Biochemist: The target is the bacterial protein CcdB: MSKRVLVVDDSNLMRHCIVSCLAEAGHSVVGKARDGGEAVALYRELLPDVVTMDVTMRGKDGIAAAREILDFDPGASIVFYTLIEGPGIAKQLKEIPMLNVIRKGDEQELLRALEAKA

The starting minibinder is: GDKELVKLIMKKLGIKDENEAKLILEDFKELHSLIANAKTKEDEEKIKAILQKYFSFNKKELIVAFKAFVKLKTLKEVVELGLITLEIKKNN

Backbone model:
Amino acid sequence: MSKRVLVVDDSNLMRHCIVSCLAEAGHSVVGKARDGGEAVALYRELLPDVVTMDVTMRGKDGIAAAREILDFDPGASIVFYTLIEGPGIAKQLKEIPMLNVIRKGDEQELLRALEAKA
Amino acid sequence: GDKELVKLIMKKLGIKDENEAKLILEDFKELHSLIANAKTKEDEEKIKAILQKYFSFNKKELIVAFKAFVKLKTLKEVVELGLITLEIKKNN
Repeated sequence: MSKRVLVVDDSNLMRHCIVSCLAEAGHSVVGKARDGGEAVALYRELLPDVVTMDVTMRGKDGIAAAREILDFDPGASIVFYTLIEGPGIAKQLKEIPMLNVIRKGDEQELLRALEAKA
Repeated sequence: GDKELVKLIMKKLGIKDENEAKLILEDFKELHSLIANAKTKEDEEKIKAILQKYFSFNKKELIVAFKAFVKLKTLKEVVELGLITLEIKKNN
């Protein structure tokens, strides 16, 4: 079933690649955000079915944005789509309950994670 | 100029919206500026971080990519190698 997706990544190139992947799979990208603050604002406006969220961004990072979104909407569906680099980030991601974390480049796992959130 | 690079990005990535291609060109301009202005090891780490972020390189790929990108002189070269890199990764 087609999902309304908010795509969050501060790379214009990577954001394009994610949008293309999701569109080819039949999903609707309803919003695109460049940082965590924009992500929170667009979530409130659009109320998407799911957010694909980068972790490392300039300004408000994806973990901070996810916490704000979950404070606003405890039922929010967030899938982190990010590079897992170094032990500090891996520990932060493991400590957040109910987190789906998919490594950038693993498009099939991203698509499976979106389907599971139905 | 920029218009030619925007058209190349649109063609290679299948982009219909010119404004989207202009934003992607801004990513390539940022990368080119980091390369052109690099003087220190810290500058080199910034280049590696951007490459990793733009192309989702693993560590082995990043070493190869850094050596290739750091030698480039022009924005056109950076855009062309970037587009080739995406094509290669899509086919893997």

Structural biologist: Every structure and outcome here is a prediction, with no measured affinity behind it.

Biochemist: The first round is S56F, where the binder's loop residue Ser56 rests against target Lys104. What happens?

Structural biologist: It ranks about the same, so the start remains the parent sequence, the best so far. Phe56 reaches target Met14 and Gly105 as well as Lys104, but the extra contact brings no evident benefit.

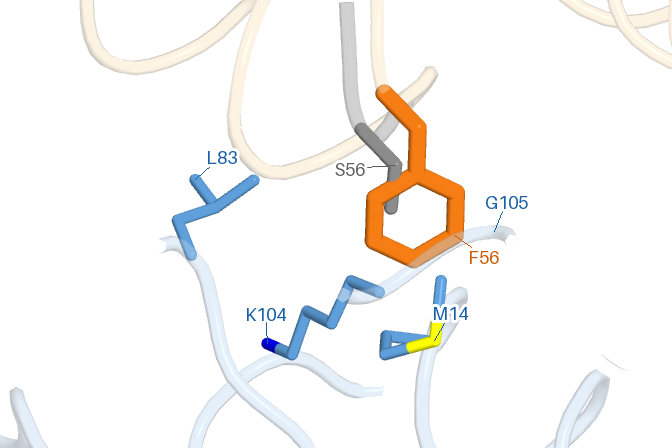
S56F is shown with target Met14, Leu83, Lys104 and Gly105, the old side chain in gray, the new in orange and the target residues in blue. Only one of the repeated predictions is pictured each time, with dashes for its possible hydrogen bonds; the discussion ignores those that don't recur across predictions.

Biochemist: What about S56A, at that same contact with target Lys104?

Structural biologist: Computed binding goes up, and Ala56 enters the parent sequence. It still touches Lys104, while binder Gln52 leaves target Leu83. These contacts don't explain the gain.

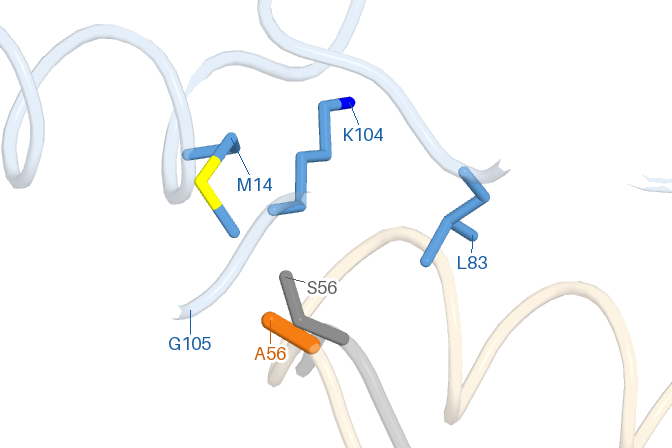
S56A is shown with target Met14, Leu83, Lys104 and Gly105.

Biochemist: Binder Phe55, in helix 3, lies against target Leu13. How does F55Q fare?

Structural biologist: It ranks far worse. Gln55 has no stable target contact, and binder Lys53 and Tyr54 come away from target Ser11. A polar amide is probably a poor substitute for a ring covering a leucine.

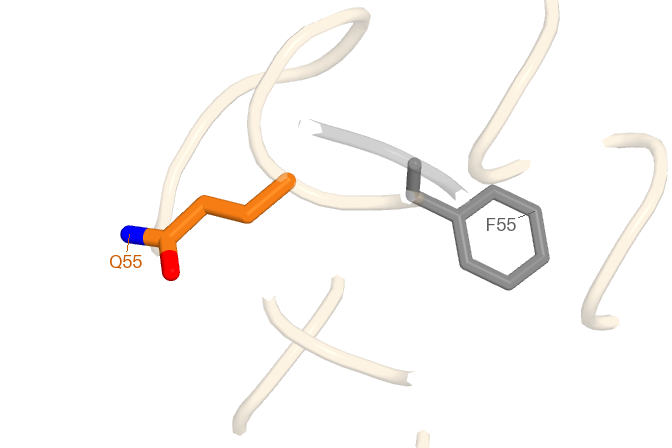
F55Q is shown with the old binder overlaid on the new pose.

Biochemist: And N19D/F55L/A56S/L72V? Binder Phe55 and Ala56 meet target Leu13 and Lys104, respectively; the other two have no steady target partner.

Structural biologist: Computed binding drops sharply. Leu55 only grazes target Leu13 and Met14, while Ser56 keeps its contact. Losing the ring may matter, but the replacement at 56 also undoes the earlier gain.

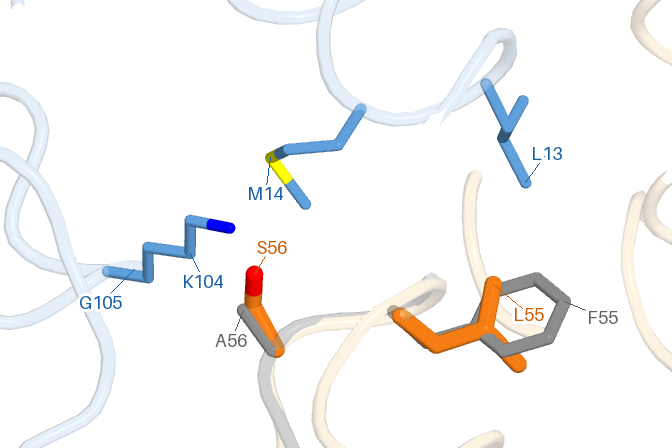
A56S and F55L are shown with target Leu13, Met14, Lys104 and Gly105.

Biochemist: What does I24Y/E26L/K53Y/F55V change?

Structural biologist: Binder Ile24 sits against target Asn12, Leu13 and His16, and binder Lys53 forms salt bridges with target Asp10 and Asp54. Phe55 covers target Leu13, while Glu26 has no lasting contact. The variant ranks far worse and cannot be placed reliably. Crowding at 24, lost charge pairing and a smaller side chain at 55 could all contribute.

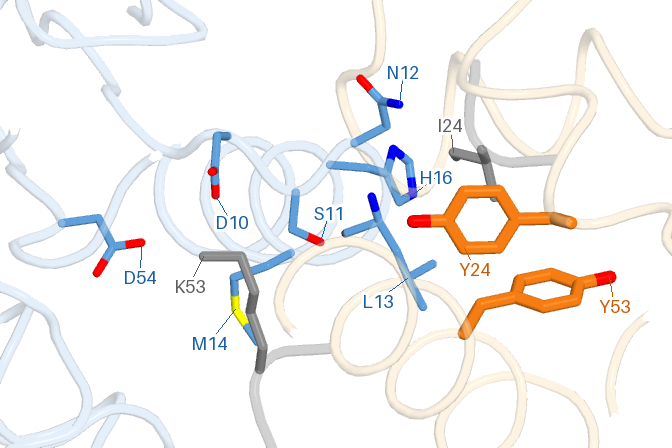
K53Y and I24Y are overlaid on the earlier pose, near target Asp10, Asn12, Leu13, His16 and Asp54.

Biochemist: Suppose only Ile24 changes, as I24K, beside target Asn12, Leu13 and His16?

Structural biologist: That is predicted to be severely damaging, and the binding geometry becomes uncertain. This face of the target helix likely favors a compact hydrophobic group, since burying a charge is costly.

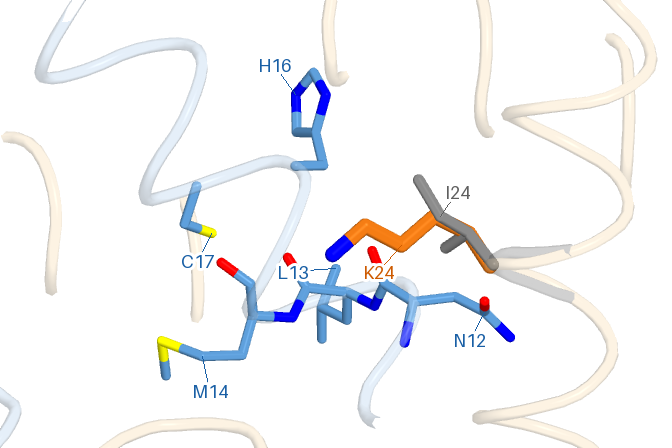
I24K is overlaid on the earlier pose, near target Asn12, Leu13 and His16.

Biochemist: How about L23Y/D27N/E30F/K53S?

Structural biologist: Binder Leu23 makes a backbone hydrogen bond to target Asn12, and binder Asp27 hydrogen-bonds to target Ser11, Asn12 and the backbone of Asn12 and Leu13. Glu30 pairs with target Arg58, and Lys53 with target Asp10 and Asp54. Computed binding falls steeply, with no dependable model of the complex. Disrupting so much polar chemistry is the likely cause, though no single replacement can be blamed.

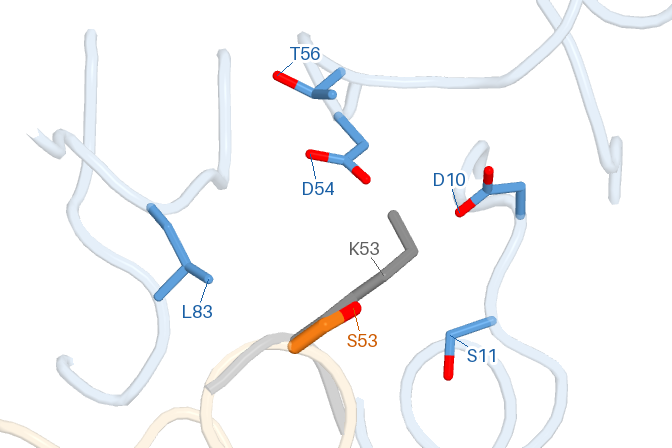
K53S is shown with target Asp10, Ser11, Asp54, Thr56 and Leu83.

Biochemist: Binder Glu20, in helix 2, hydrogen-bonds to target His16. What does E20L do?

Structural biologist: It ranks far below the parent sequence. Leu20 merely brushes the histidine, and its side chain cannot hydrogen-bond, which suggests that the polar link matters.

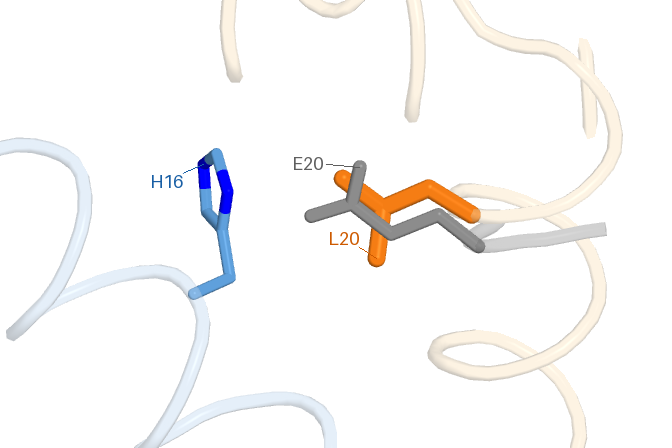
E20L is shown with target His16.

Biochemist: Next is L23A/D27N/F55Y/K90G. Binder Leu23 and Asp27 hold the region around target Asn12, Phe55 meets target Leu13, and Lys90 skims target Glu24.

Structural biologist: The set is predicted to be highly damaging, and no trustworthy pose emerges. Asparagine lacks the charge that may suit Asp27 to the backbone amides at the start of the target helix, but this round doesn't isolate that effect.

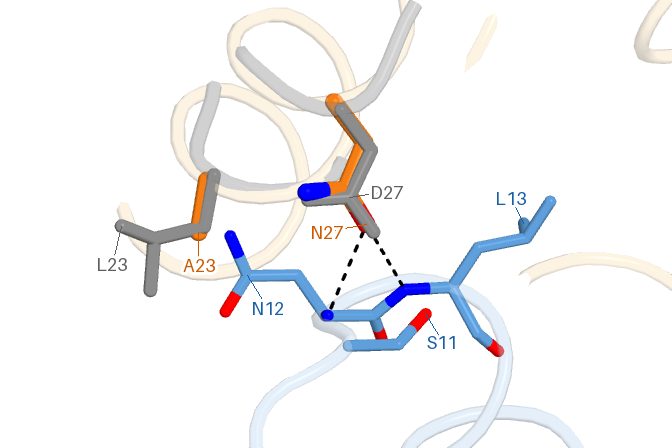
D27N and L23A are shown with target Ser11, Asn12 and Leu13.

Biochemist: And G1S/Y54M/F57L/I84K? Of these binder residues, only Tyr54 in helix 3 steadily touches the target, at Ser11.

Structural biologist: It ranks far better, and all four replacements join the parent sequence. Met54 now lies against target Leu13, binder Gln52 regains target Leu83, and binder Lys53 leaves target Ser11. Flexible, nonpolar methionine may cover the leucine well, although the other three could help through the fold.

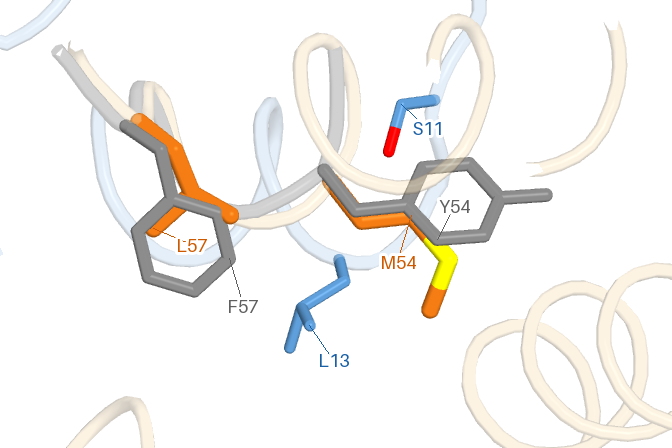
Y54M and F57L are shown with target Ser11 and Leu13.

Biochemist: What about E20R/F28W/K53I/L86F?

Structural biologist: In the parent sequence, Glu20 bonds to target His16, and Lys53 to target Asp10 and the Thr56 backbone. Leu86 rests on target Leu13, which Phe28 only brushes. Computed binding goes down heavily. Arg20 still bonds to His16, Trp28 stays marginal, and Phe86 adds target Met14 and Cys17. Ile53 touches target Asp10 and Arg58 without a salt bridge, and binder Asp27 loses part of its hydrogen bonding. The polar losses plausibly outweigh the added packing.

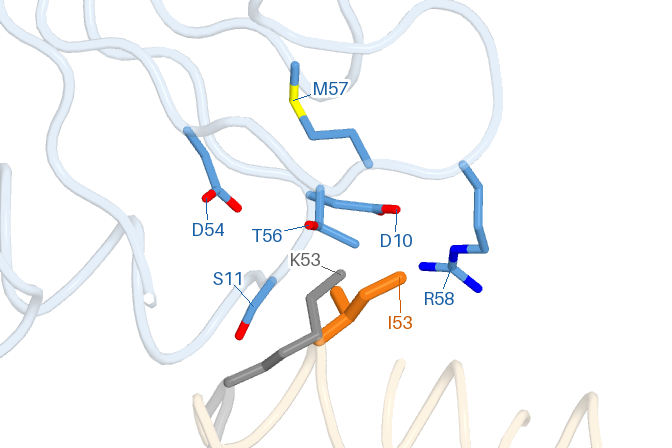
K53I is shown with target Asp10, Asp54, Thr56 and Arg58.

Biochemist: How does A56S fare alone, beside target Lys104?

Structural biologist: It ranks worse, in agreement with the earlier comparison. Serine keeps the same contact, so the cause is unclear; alanine may suit the loop's shape better.

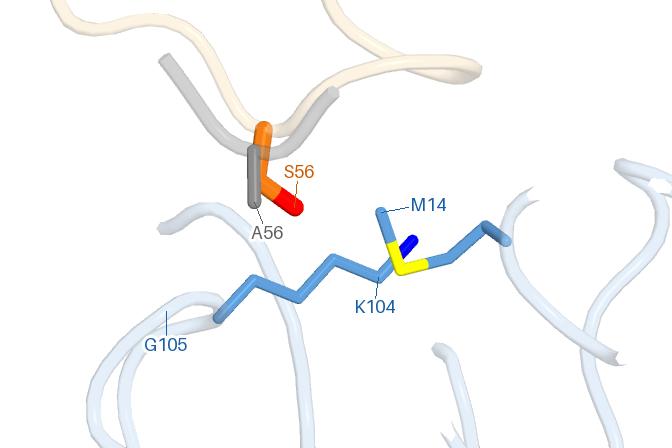
A56S is shown with target Met14, Lys104 and Gly105.

Biochemist: Then comes D27T/F28H/A56E/L86F. Binder Asp27 bonds along target Ser11 to Leu13, Phe28 and Leu86 border that leucine, and Ala56 meets target Lys104.

Structural biologist: The predicted damage is large, and the binder's placement is unresolved. Threonine may be unable to reproduce the aspartate's hydrogen bonds, though the other replacements cloud that reading.

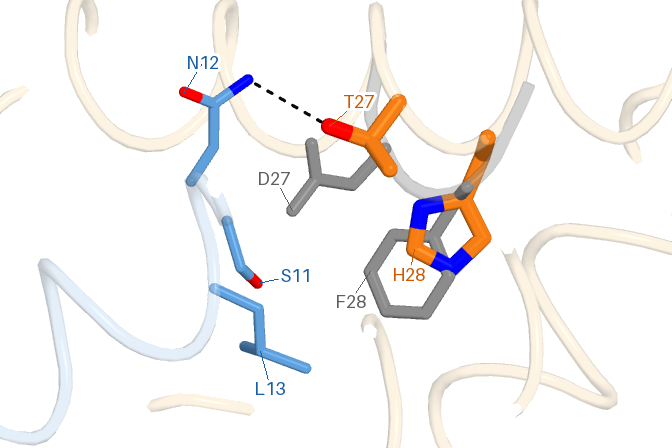
D27T and F28H are shown with target Ser11, Asn12 and Leu13.

Biochemist: And I15M/I24A/K53L/F55Y? Binder Ile15 and Ile24 touch target His16, Ile24 and Phe55 touch target Leu13, and Lys53 pairs with target Asp10.

Structural biologist: This ranks much worse, with a pose too uncertain to read contacts from. Alanine probably leaves a gap at 24, and leucine cannot form the salt bridge at 53, but their shares are unknown.

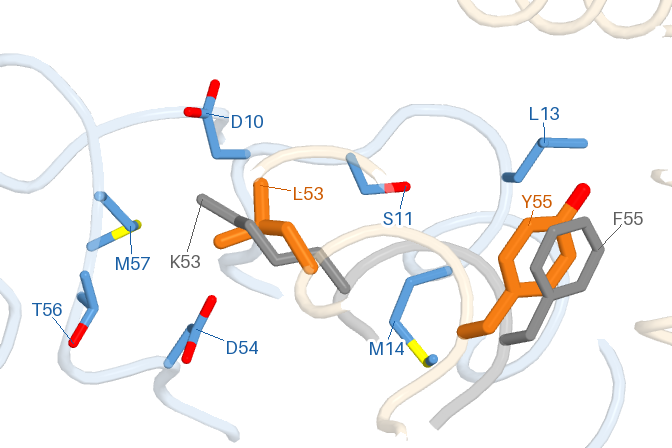
K53L and F55Y are shown with target Asp10, Leu13, Met14, Asp54 and Thr56.

Biochemist: I35L/K46I/A68K/T74N changes binder residues with no steady target contact. What follows?

Structural biologist: Computed binding goes down. The new residues don't engage the target either, so contacts offer no explanation; an effect on the binder's fold is possible.

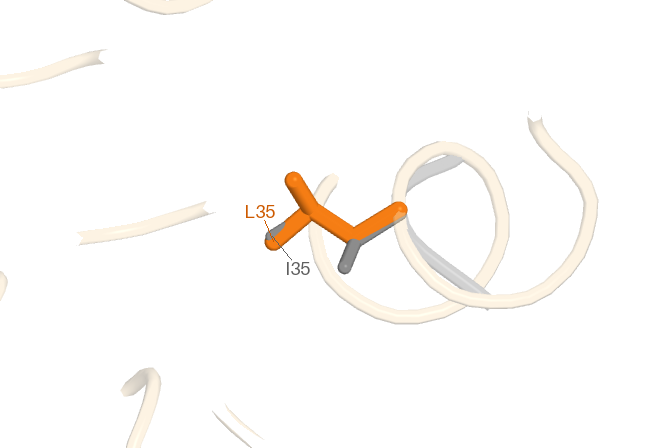
The binder's I35L replacement is shown in close-up.

Biochemist: What of L86V, where the binder's helix 5 meets target Leu13?

Structural biologist: It is predicted to be tolerated, ranking about level, and the parent sequence keeps Leu86. Valine still reaches target Leu13, and binder Phe28 now settles against it too, perhaps compensating for the shorter side chain.

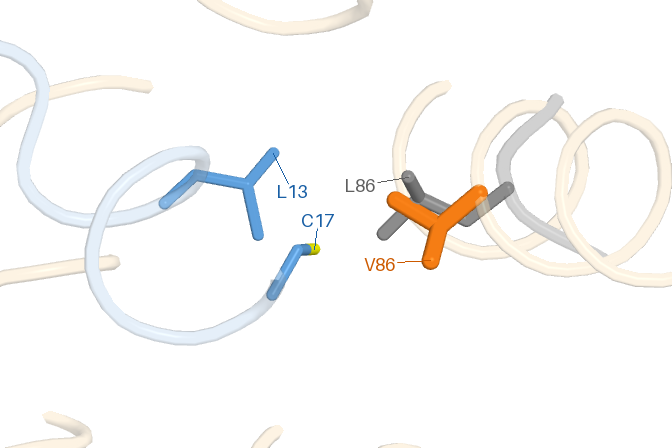
L86V is shown with target Leu13 and Cys17.

Biochemist: And I15V/D27F/F28Y/M54R? Binder Ile15 touches target His16, Asp27 bonds along target Ser11 to Leu13, and Met54 covers that leucine, with Phe28 at its edge.

Structural biologist: It ranks far worse, with no convincing bound arrangement. Phenylalanine cannot supply the aspartate's hydrogen bonds, and arginine brings charge to a nonpolar contact; either could be responsible.

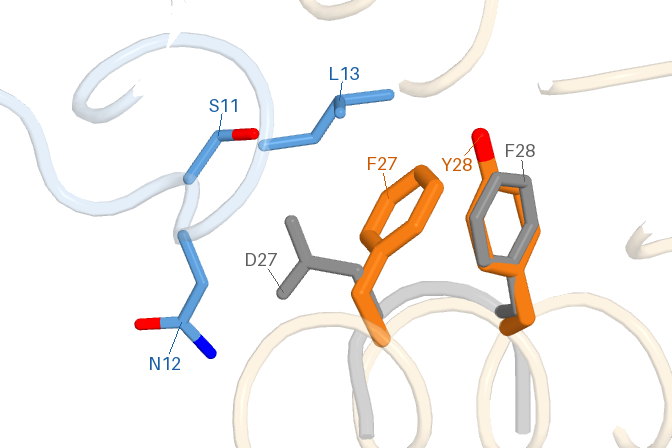
D27F and F28Y are overlaid on the earlier pose, near target Ser11, Asn12 and Leu13.

Biochemist: Which design ranks best overall?

Structural biologist: The one carrying G1S/Y54M/S56A/F57L/I84K, which ranks far above the start and has a confidently predicted interface: SDKELVKLIMKKLGIKDENEAKLILEDFKELHSLIANAKTKEDEEKIKAILQKMFALNKKELIVAFKAFVKLKTLKEVVELGLKTLEIKKNN

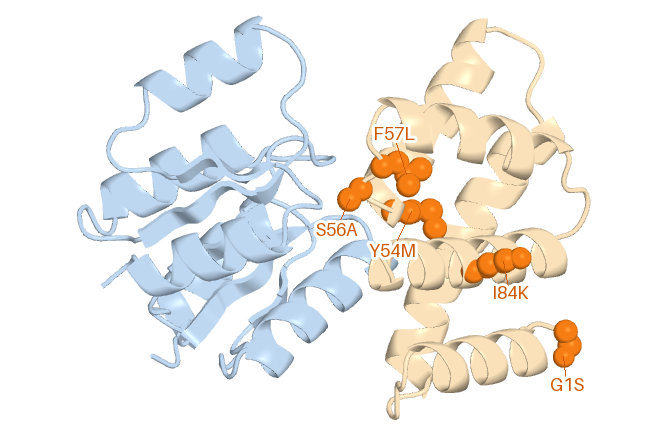
The final complex is shown with the target in pale blue, the binder in pale orange and side chains that differ from the start as orange spheres.

Biochemist: So what does this target want from a binder?

Structural biologist: The predictions favor nonpolar cover for target Leu13, supplied by binder Ile24, Met54, Phe55 and Leu86. Single replacements support isoleucine at 24 and phenylalanine at 55, while 86 also accepts valine. Met54 is supported only as part of a group. At binder position 56, beside target Lys104, alanine is preferred to serine or phenylalanine.

Around that patch, they favor matched polar groups: binder Glu20 for target His16, Asp27 for target Ser11 to Leu13, Glu30 for target Arg58, and Lys53 for target Asp10. Of these, only Glu20 is tested alone.

They argue against lysine at 24, glutamine at 55 and trading those polar partners for hydrophobic side chains. Added bulk that simply touches more of the target is no assurance of better computed binding.